# Shaping a nanobody interface against MraZ

The starting design is a nanobody modelled against the transcriptional regulator MraZ from Actinomycetota. All structures here are computer models, and all effects on binding are predicted by scoring them, not measured.

Target sequence: MFLGTTTRTVDDKGRVVLPKLFRGELAPSCVVTKGQDGNLLIYSQEGWNQRAAEVRAGHSRETSAGRRFRRLMFFGAASQQSMDGQGRLTVTPELRNHAGIECGEEVVVVGVDDEIEVWSASAFRSHVEEAENPSPGAEER

Starting nanobody: QVQLVESGGGLVQVGGSLRLSCVVSGSISDPILYGWYRQAPGKRREMVADILLAGSTFYAGSVKGRFTISRDNAKKTSYLQMNNVKPEDTGVYYCRLYVLRFYWGQGTQVTVSS

Computed backbone of the complex, before any changes:
């Protein structure tokens, strides 16, 4: 279970120091993938296995749309990793590009039960503005 | 109860400088974001500057290079340094912060005169 919100700075090698309280569940390995809000998601191995089962059930490999989602948004986008001795994970250039994250930038790290979200500062600012002042029709979905 | 109290507003001459402060009282964690917004008479409230927890800053184009936002977490305070002020900087300046939701101050008037 991951809880709370803080910020971290992405170093010059694209690494992010995870909050100490998150690290126990992320050993010995974890998975970083694309988030649906233009952010990143980090899963423990157990959380990844459970989420992957949900994706398999909801996105059939028998359909073009299902294969596309699996390839581009979930399995094919994922990066399996282990934290280094300082609790850092590397965000690949492709995942940084997806999330709009530059090296040296501050990112917002959010624990959301079985997921960790990583947001660029700009995307997080836009997201919290939208929650306070939602776009017309956003809540009708 | 969380309260934000702005201070430092007032009358300033064109080209002059003014420093706004926003002191947060109440039991609250260090905010993820402090911001300053302003509202001129007859206009919509607009973003002026934001600063994140580790110091990343964002500015409206109209104030970039002239205004500087900063924060002092130990004092639970955000500052807006306004340099080279212009008549269009006149308005009510509001401090805000984000921790799970936005909290807003009551505003402080800034009036730029020639």
């Amino acid at each position: 279970m991951f809880l709370g919100t803080t910020t971290r700075t992405v170093d010059d090698k694209g690494r992010v120091v995870l909050p100490k309280l998150f690290r126990g569940e992320l050993a010995p390995s974890c998975v970083v993938t694309k988030g649906q809000d233009g952010n990143l998601l980090i899963y423990s191995q157990e959380g990844w296995n459970q989420r992957a089962a949900e994706v398999r059930a909801g996105h059939s490999r028998e359909t073009s749309a299902g294969r596309r989602f699996r390839r581009l948004m979930f399995f094919g986008a994922a990066s399996q990793q282990s934290m280094d001795g300082q609790g850092r994970l590397t965000v690949t250039p492709e995942l940084r590009n997806h999330a709009g994250i530059e090296c040296g930038e501050e990112v917002v790290v959010v624990g959301v039960d079985d997921e960790i979200e990583v947001w660029s500062a700009s995307a997080f600012r836009s997201h919290v503005e939208e929650a306070e002042n939602p776009s017309p029709g956003a809540e009708e979905r | 109860q969380v309260q934000l109290v702005e201070s430092g507003g007032g009358l300033v001459q064109v080209g002059g400088s003014l420093r706004l402060s926003c002191v947060v009282s109440g039991s609250i964690s260090d905010p993820i974001l402090y911001g300053w917004y302003r509202q001129a008479p007859g206009k919509r409230r607009e973003m002026v500057a934001d600063i994140l927890l580790a110091g990343s800053t964002f500015y409206a184009g109209s104030v970039k290079g002239r205004f500087t936002i900063s924060r002092d977490n130990a004092k639970k305070t955000s500052y807006l340094q306004m340099n080279n002020v212009k008549p269009e900087d006149t308005g009510v300046y509001y401090c805000r912060l984000y921790v799970l939701r936005f909290y807003w101050g009551q505003g402080t008037q800034v009036t730029v005169s020639s």

Numbering is sequential along each chain and follows no antibody scheme. The nanobody's CDR1 and CDR2 loops meet target strands around T5, T7 and E106, along with a helical surface at A121 and R125. CDR3 lies further along that surface, against target F124, V128 and E132. Salt bridges join binder D50 to target R125 and binder R96 to target E129.

Each step makes replacements in the nanobody and is compared with the parent sequence, the best design so far.

## The loops facing the strands

The first step, A54L, alters a CDR2 alanine that rests against target E106 and shares a backbone hydrogen bond with it. The predicted effect is positive, and L54 enters the parent sequence. Leucine keeps both interactions and also reaches target R8, probably covering the nonpolar stems of these charged residues better than alanine can.

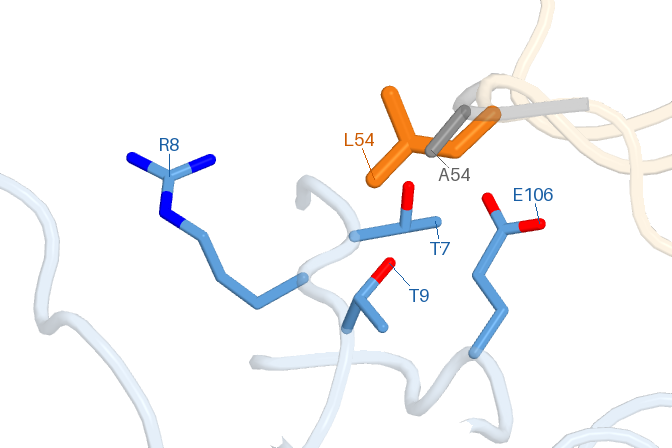
A54L beside target T7, R8, T9 and E106, with the old side chain gray, the new one orange and target residues blue. Here and below, any dashes link polar atoms that lie close in one sampled model; the text follows the consensus of the predictions, so the two can differ.

In I32L/S56T, the CDR1 isoleucine lies against target T5, T6 and T7, while the CDR2 serine hydrogen-bonds to target E106. The calculation disfavors the pair, so it is dropped. T56 preserves the serine's bonds, but L32 trades target T7 for F124, and binder L53 loses T7 too. Poorer coverage of this strand may be the cost.

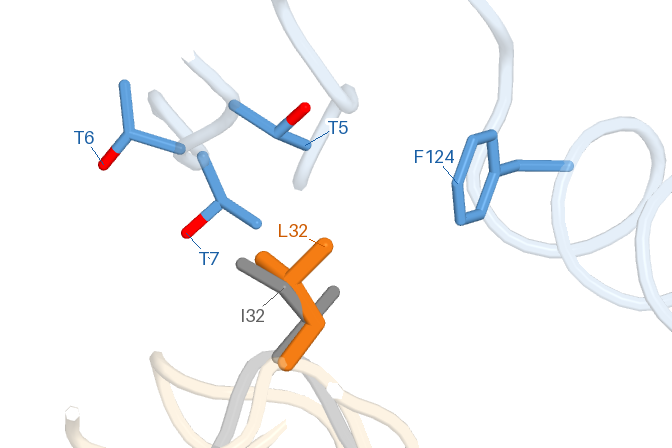
I32L with target T5, T6, T7 and F124.

S29D/S56T combines the same replacement beside target E106 with one at a CDR1 serine that has no lasting target contact. The score is essentially unchanged, and the parent sequence stays. D29 finds no steady partner, and threonine's hydroxyl appears simply to stand in for serine's.

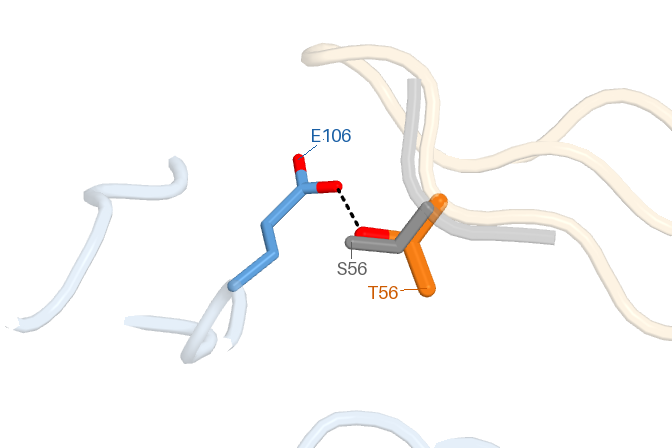
S56T beside target E106.

Next comes L53P/L100G. In CDR2, L53 touches target T7 and makes a backbone hydrogen bond to E106, whereas L100 in CDR3 has no consistent contact. The pair is predicted to boost binding, and both are carried forward. P53 retains T7 without the hydrogen bond, and G100 remains unengaged. Binder F58 gains target S122, while binder I32 loses target T6. Proline may steady CDR2, but the two contributions cannot be separated.

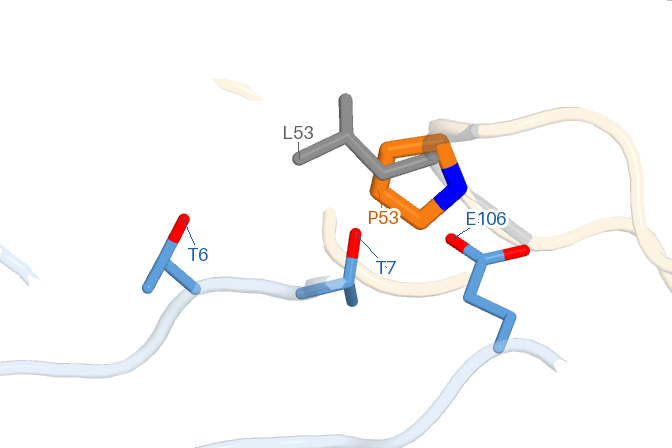
L53P with target T6, T7 and E106.

## The helical surface and its neighbors

Y98Q replaces a CDR3 tyrosine seated against target F124 and V128. The predicted effect is strongly negative, so tyrosine stays. Glutamine only grazes those residues, suggesting that this hydrophobic patch needs a broad ring that a flexible, polar side chain cannot imitate.

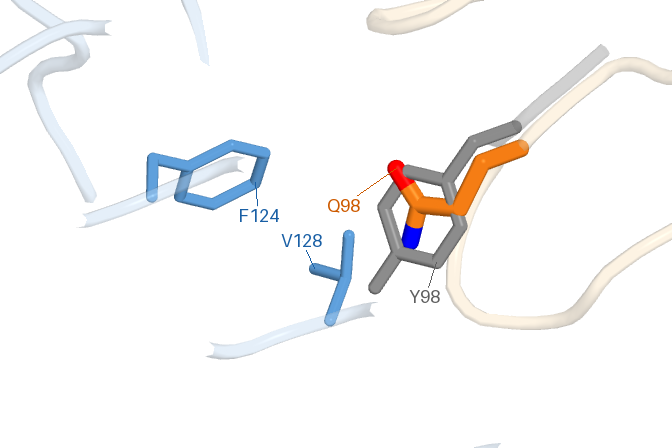
Y98Q beside target F124 and V128.

L33A/G55L/F102L alters all three loops. L33 leans on target R125, G55 brushes target E106, and F102 covers target V128, E129 and E132. The variant is far inferior by the score and is discarded. It cannot be placed reliably on the target, leaving the responsible replacement unclear.

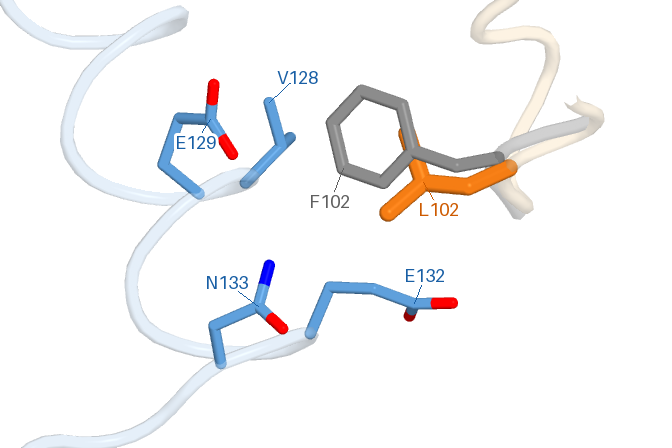
F102L overlaid on the parent's pose, with target V128, E129, E132 and N133.

F102G alone removes the ring lying across target V128, E129 and E132. It is predicted to diminish binding sharply and is not kept. The nanobody shifts, and target E132 gains a backbone hydrogen bond with G102 and a salt bridge with binder R96. These polar contacts apparently cannot repay the lost packing.

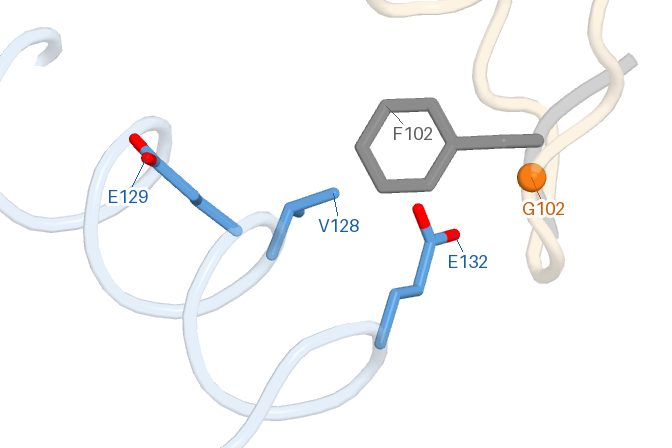
F102G with target V128, E129 and E132.

F58R/Y98F/F102D changes three aromatics: F58 on target A121, S122 and R125, and the two CDR3 rings around target V128. The calculation disfavors the combination, and the parent sequence stands. In a shifted pose, F98 keeps the tyrosine's contacts, and R58 forms a salt bridge to target E129 while binder R96 loses its own. R58 also sits near target R125, and D102 near target E132, so repulsion between like charges may contribute.

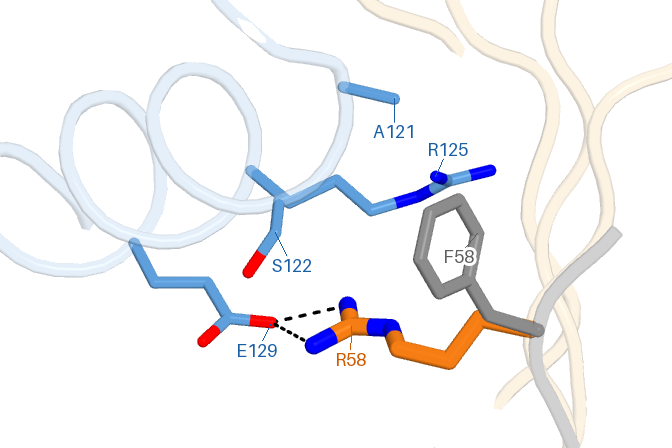
F58R among target A121, S122, R125 and E129.

## Around the target's charged side chains

G55R puts arginine where a CDR2 glycine lightly touches target E106. Its predicted effect is negative, and glycine is retained. R55 makes a backbone hydrogen bond to E106 but no salt bridge. The contacts do not explain the loss, though the loop may prefer glycine's backbone freedom.

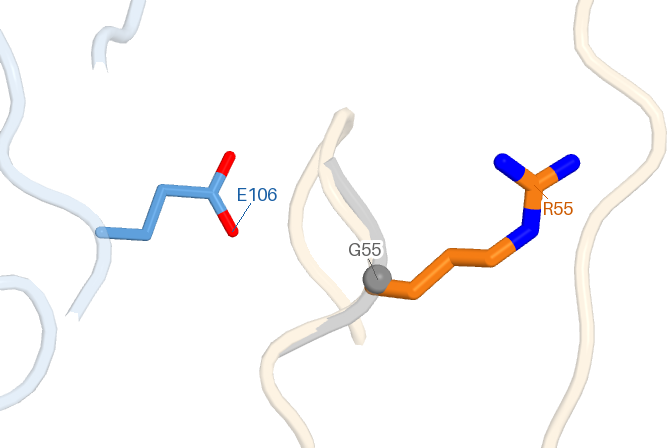
G55R beside target E106.

L54R/Y98T replaces the leucine against target R8 and E106 and the tyrosine against target F124 and V128. Strongly disfavored by the calculation, the pair is set aside. No dependable pose emerges. Losing the ring plausibly hurts, as with Y98Q, and a positive charge near target R8 could add to the penalty.

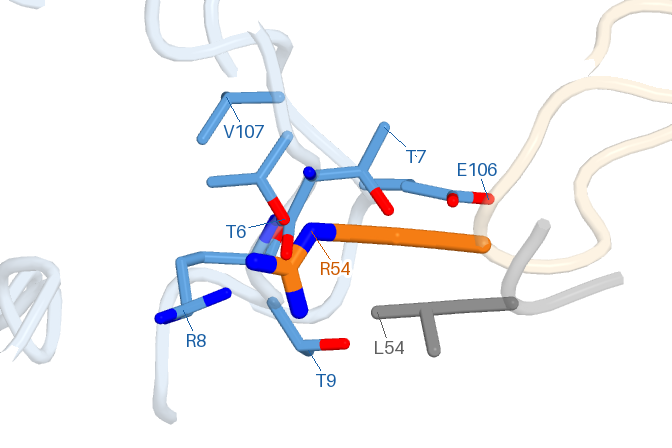
L54R overlaid on the parent's pose, with target T6, T7, R8, T9, E106 and V107.

With F102R, the ring on target V128, E129 and E132 gives way to a long, positive side chain. This is inferior by the score, so F102 remains. Arginine touches V128 and forms a salt bridge with E132, but binder R96 loses its bridge to E129. Partial packing may explain why the penalty is milder than with glycine.

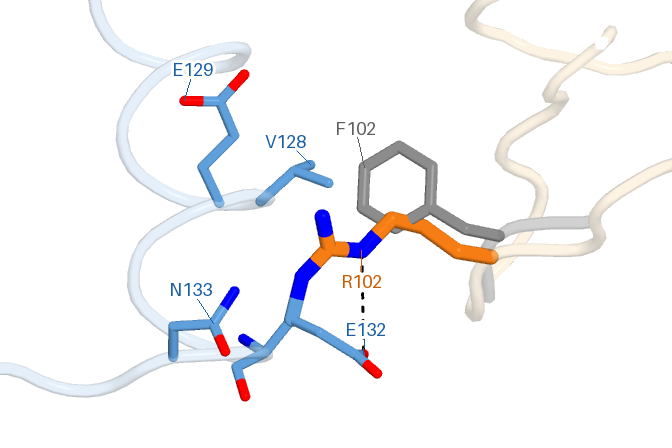
F102R with target V128, E129, E132 and N133.

L54A/R96G shortens the leucine beside target R8 and E106 and removes the arginine paired with target E129. The predicted effect is large and negative, and neither is adopted. The model finds no trustworthy placement. Alanine was already the poorer choice at 54, and losing the salt bridge probably compounds that.

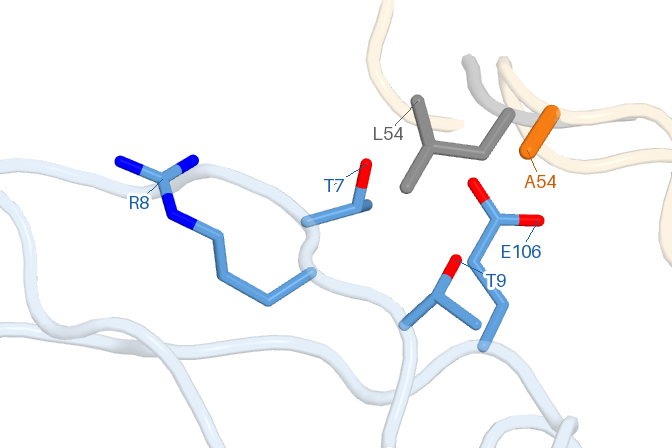
L54A with target T7, R8, T9 and E106.

## CDR2 and the residues around it

S29D/Y34L/S56T changes two CDR1 residues without stable target contacts, plus the serine bonded to target E106. The calculation favors this step, and all three join the parent sequence. T56 keeps the hydrogen bonds, and D29 and L34 still lack steady partners. Elsewhere, binder M47 now meets target R125 and binder L52 meets target V108. Since S29D/S56T was neutral earlier, Y34L may help neighboring residues settle, but the parent sequence has changed in between, so its effect is not isolated.

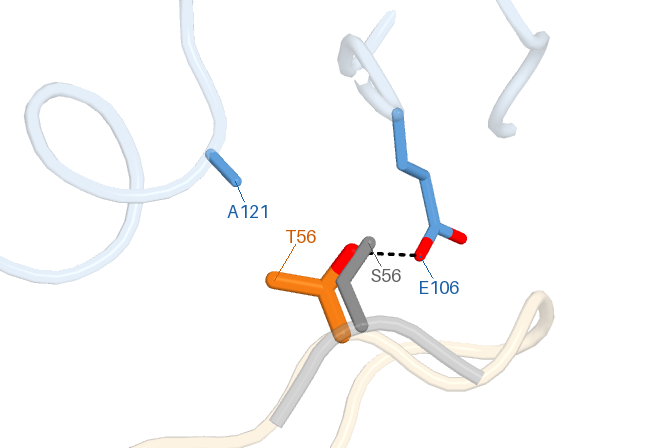
S56T with target E106 and A121.

P53G/T56V exchanges the proline on target T7 and the threonine hydrogen-bonded to target E106. The pair is predicted to diminish binding greatly and is dropped. Its pose is uncertain. Glycine may loosen the loop, while valine has threonine's shape without its hydroxyl, and either could matter.

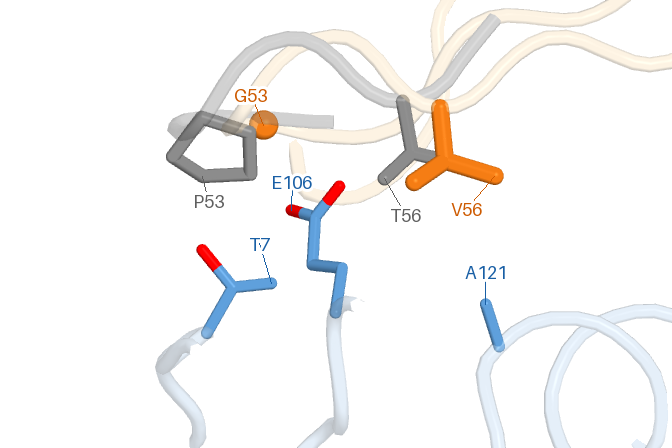
T56V and P53G with target T7, E106 and A121.

In L52Q/F58W, the leucine contacts target E106, V108 and A121, and the phenylalanine contacts target A121, S122 and R125. By the score this variant is far inferior, and it is not retained. The nanobody sits differently, with Q52 hydrogen-bonding to target S122 and S126 and W58 only skimming target R125. Added polarity and bulk may together disrupt a snug fit.

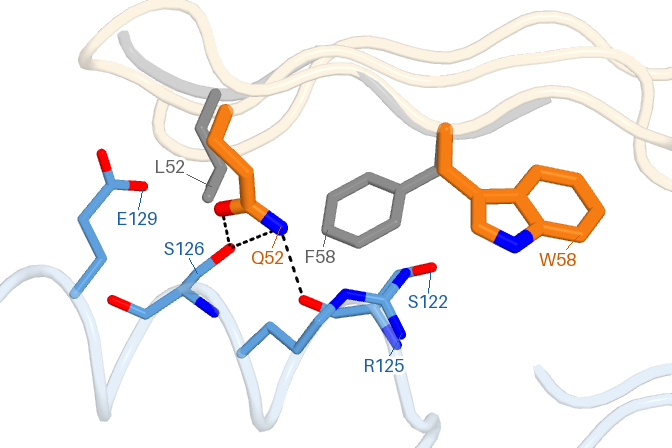
L52Q and F58W with target S122, R125, S126 and E129, the parent overlaid on the new pose.

D50V/L54V alters the leucine on target R8 and E106, along with an aspartate that pairs with target R125 but lies near the like-charged E129. The calculation heavily disfavors it, leaving the parent sequence in place. No convincing pose is found. Any relief of repulsion seems outweighed by losing the salt bridge, the leucine's reach, or both.

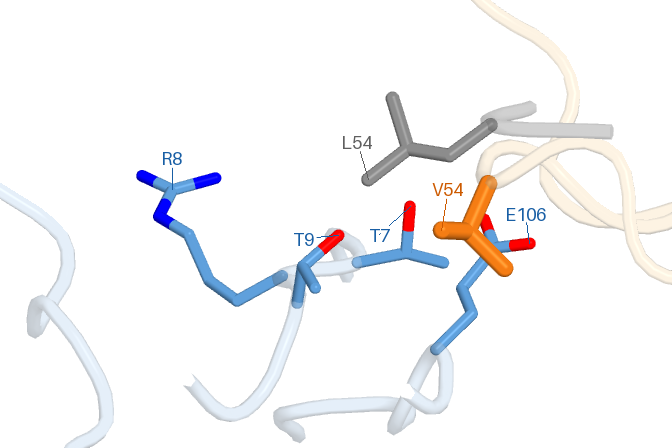
L54V overlaid on the parent's pose, with target T7, R8, T9 and E106.

T56H/F58L replaces the threonine bonded to target E106 and the ring over target A121, S122 and R125. The predicted effect is strongly negative, and both are discarded. H56 touches target E105, E106 and A121, but of its hydrogen bonds only the backbone one survives. L58 keeps the ring's partners, while binder D50 loses its salt bridge to R125. The missing polar links may account for the decline.

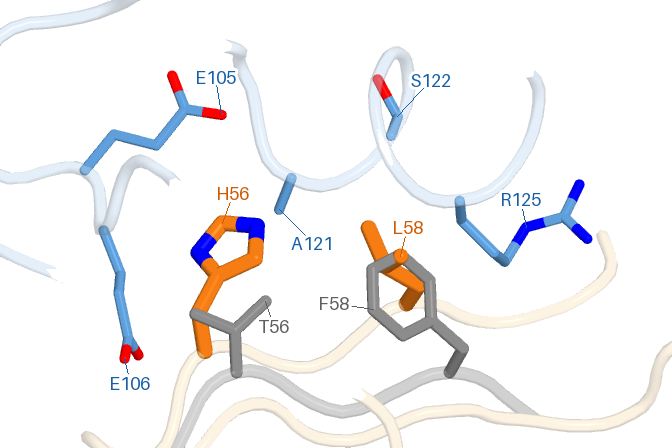
T56H and F58L with target E105, E106, A121, S122 and R125.

## The whole interface

The best design carries S29D/Y34L/L53P/A54L/S56T/L100G. It is far superior to the start by the score, and its interface is predicted with confidence.

Final nanobody: QVQLVESGGGLVQVGGSLRLSCVVSGSIDDPILLGWYRQAPGKRREMVADILPLGTTFYAGSVKGRFTISRDNAKKTSYLQMNNVKPEDTGVYYCRLYVGRFYWGQGTQVTVSS

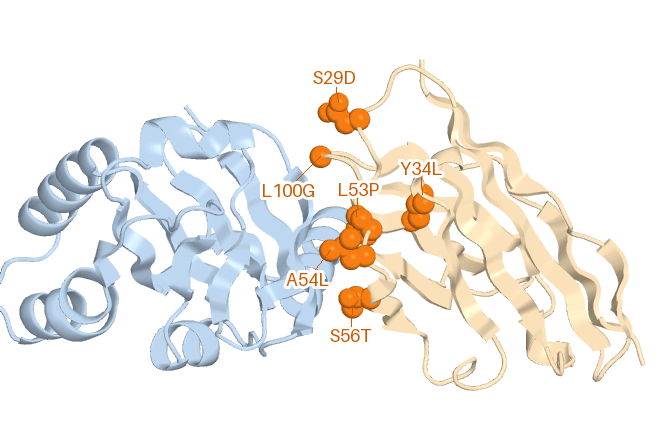
The final complex, with the target pale blue, the binder pale orange and side chains that differ from the start as orange spheres.

Against the target's strands, the predictions favor leucine at binder position 54 to reach target R8, glycine at 55, and a small hydroxyl side chain at 56 for target E106. Proline at 53 and leucine at 34 belong to favored combinations, though neither was tested alone.

On the helical surface, they favor aromatic rings at binder 98 and 102, covering target F124, V128 and E132. Combined replacements also suggest keeping the binder's hydrophobic L52 and F58 and its salt bridges from D50 to target R125 and from R96 to target E129. The predictions argue against stripping away those rings, placing like charges together, or gaining a new salt bridge at the expense of an existing one.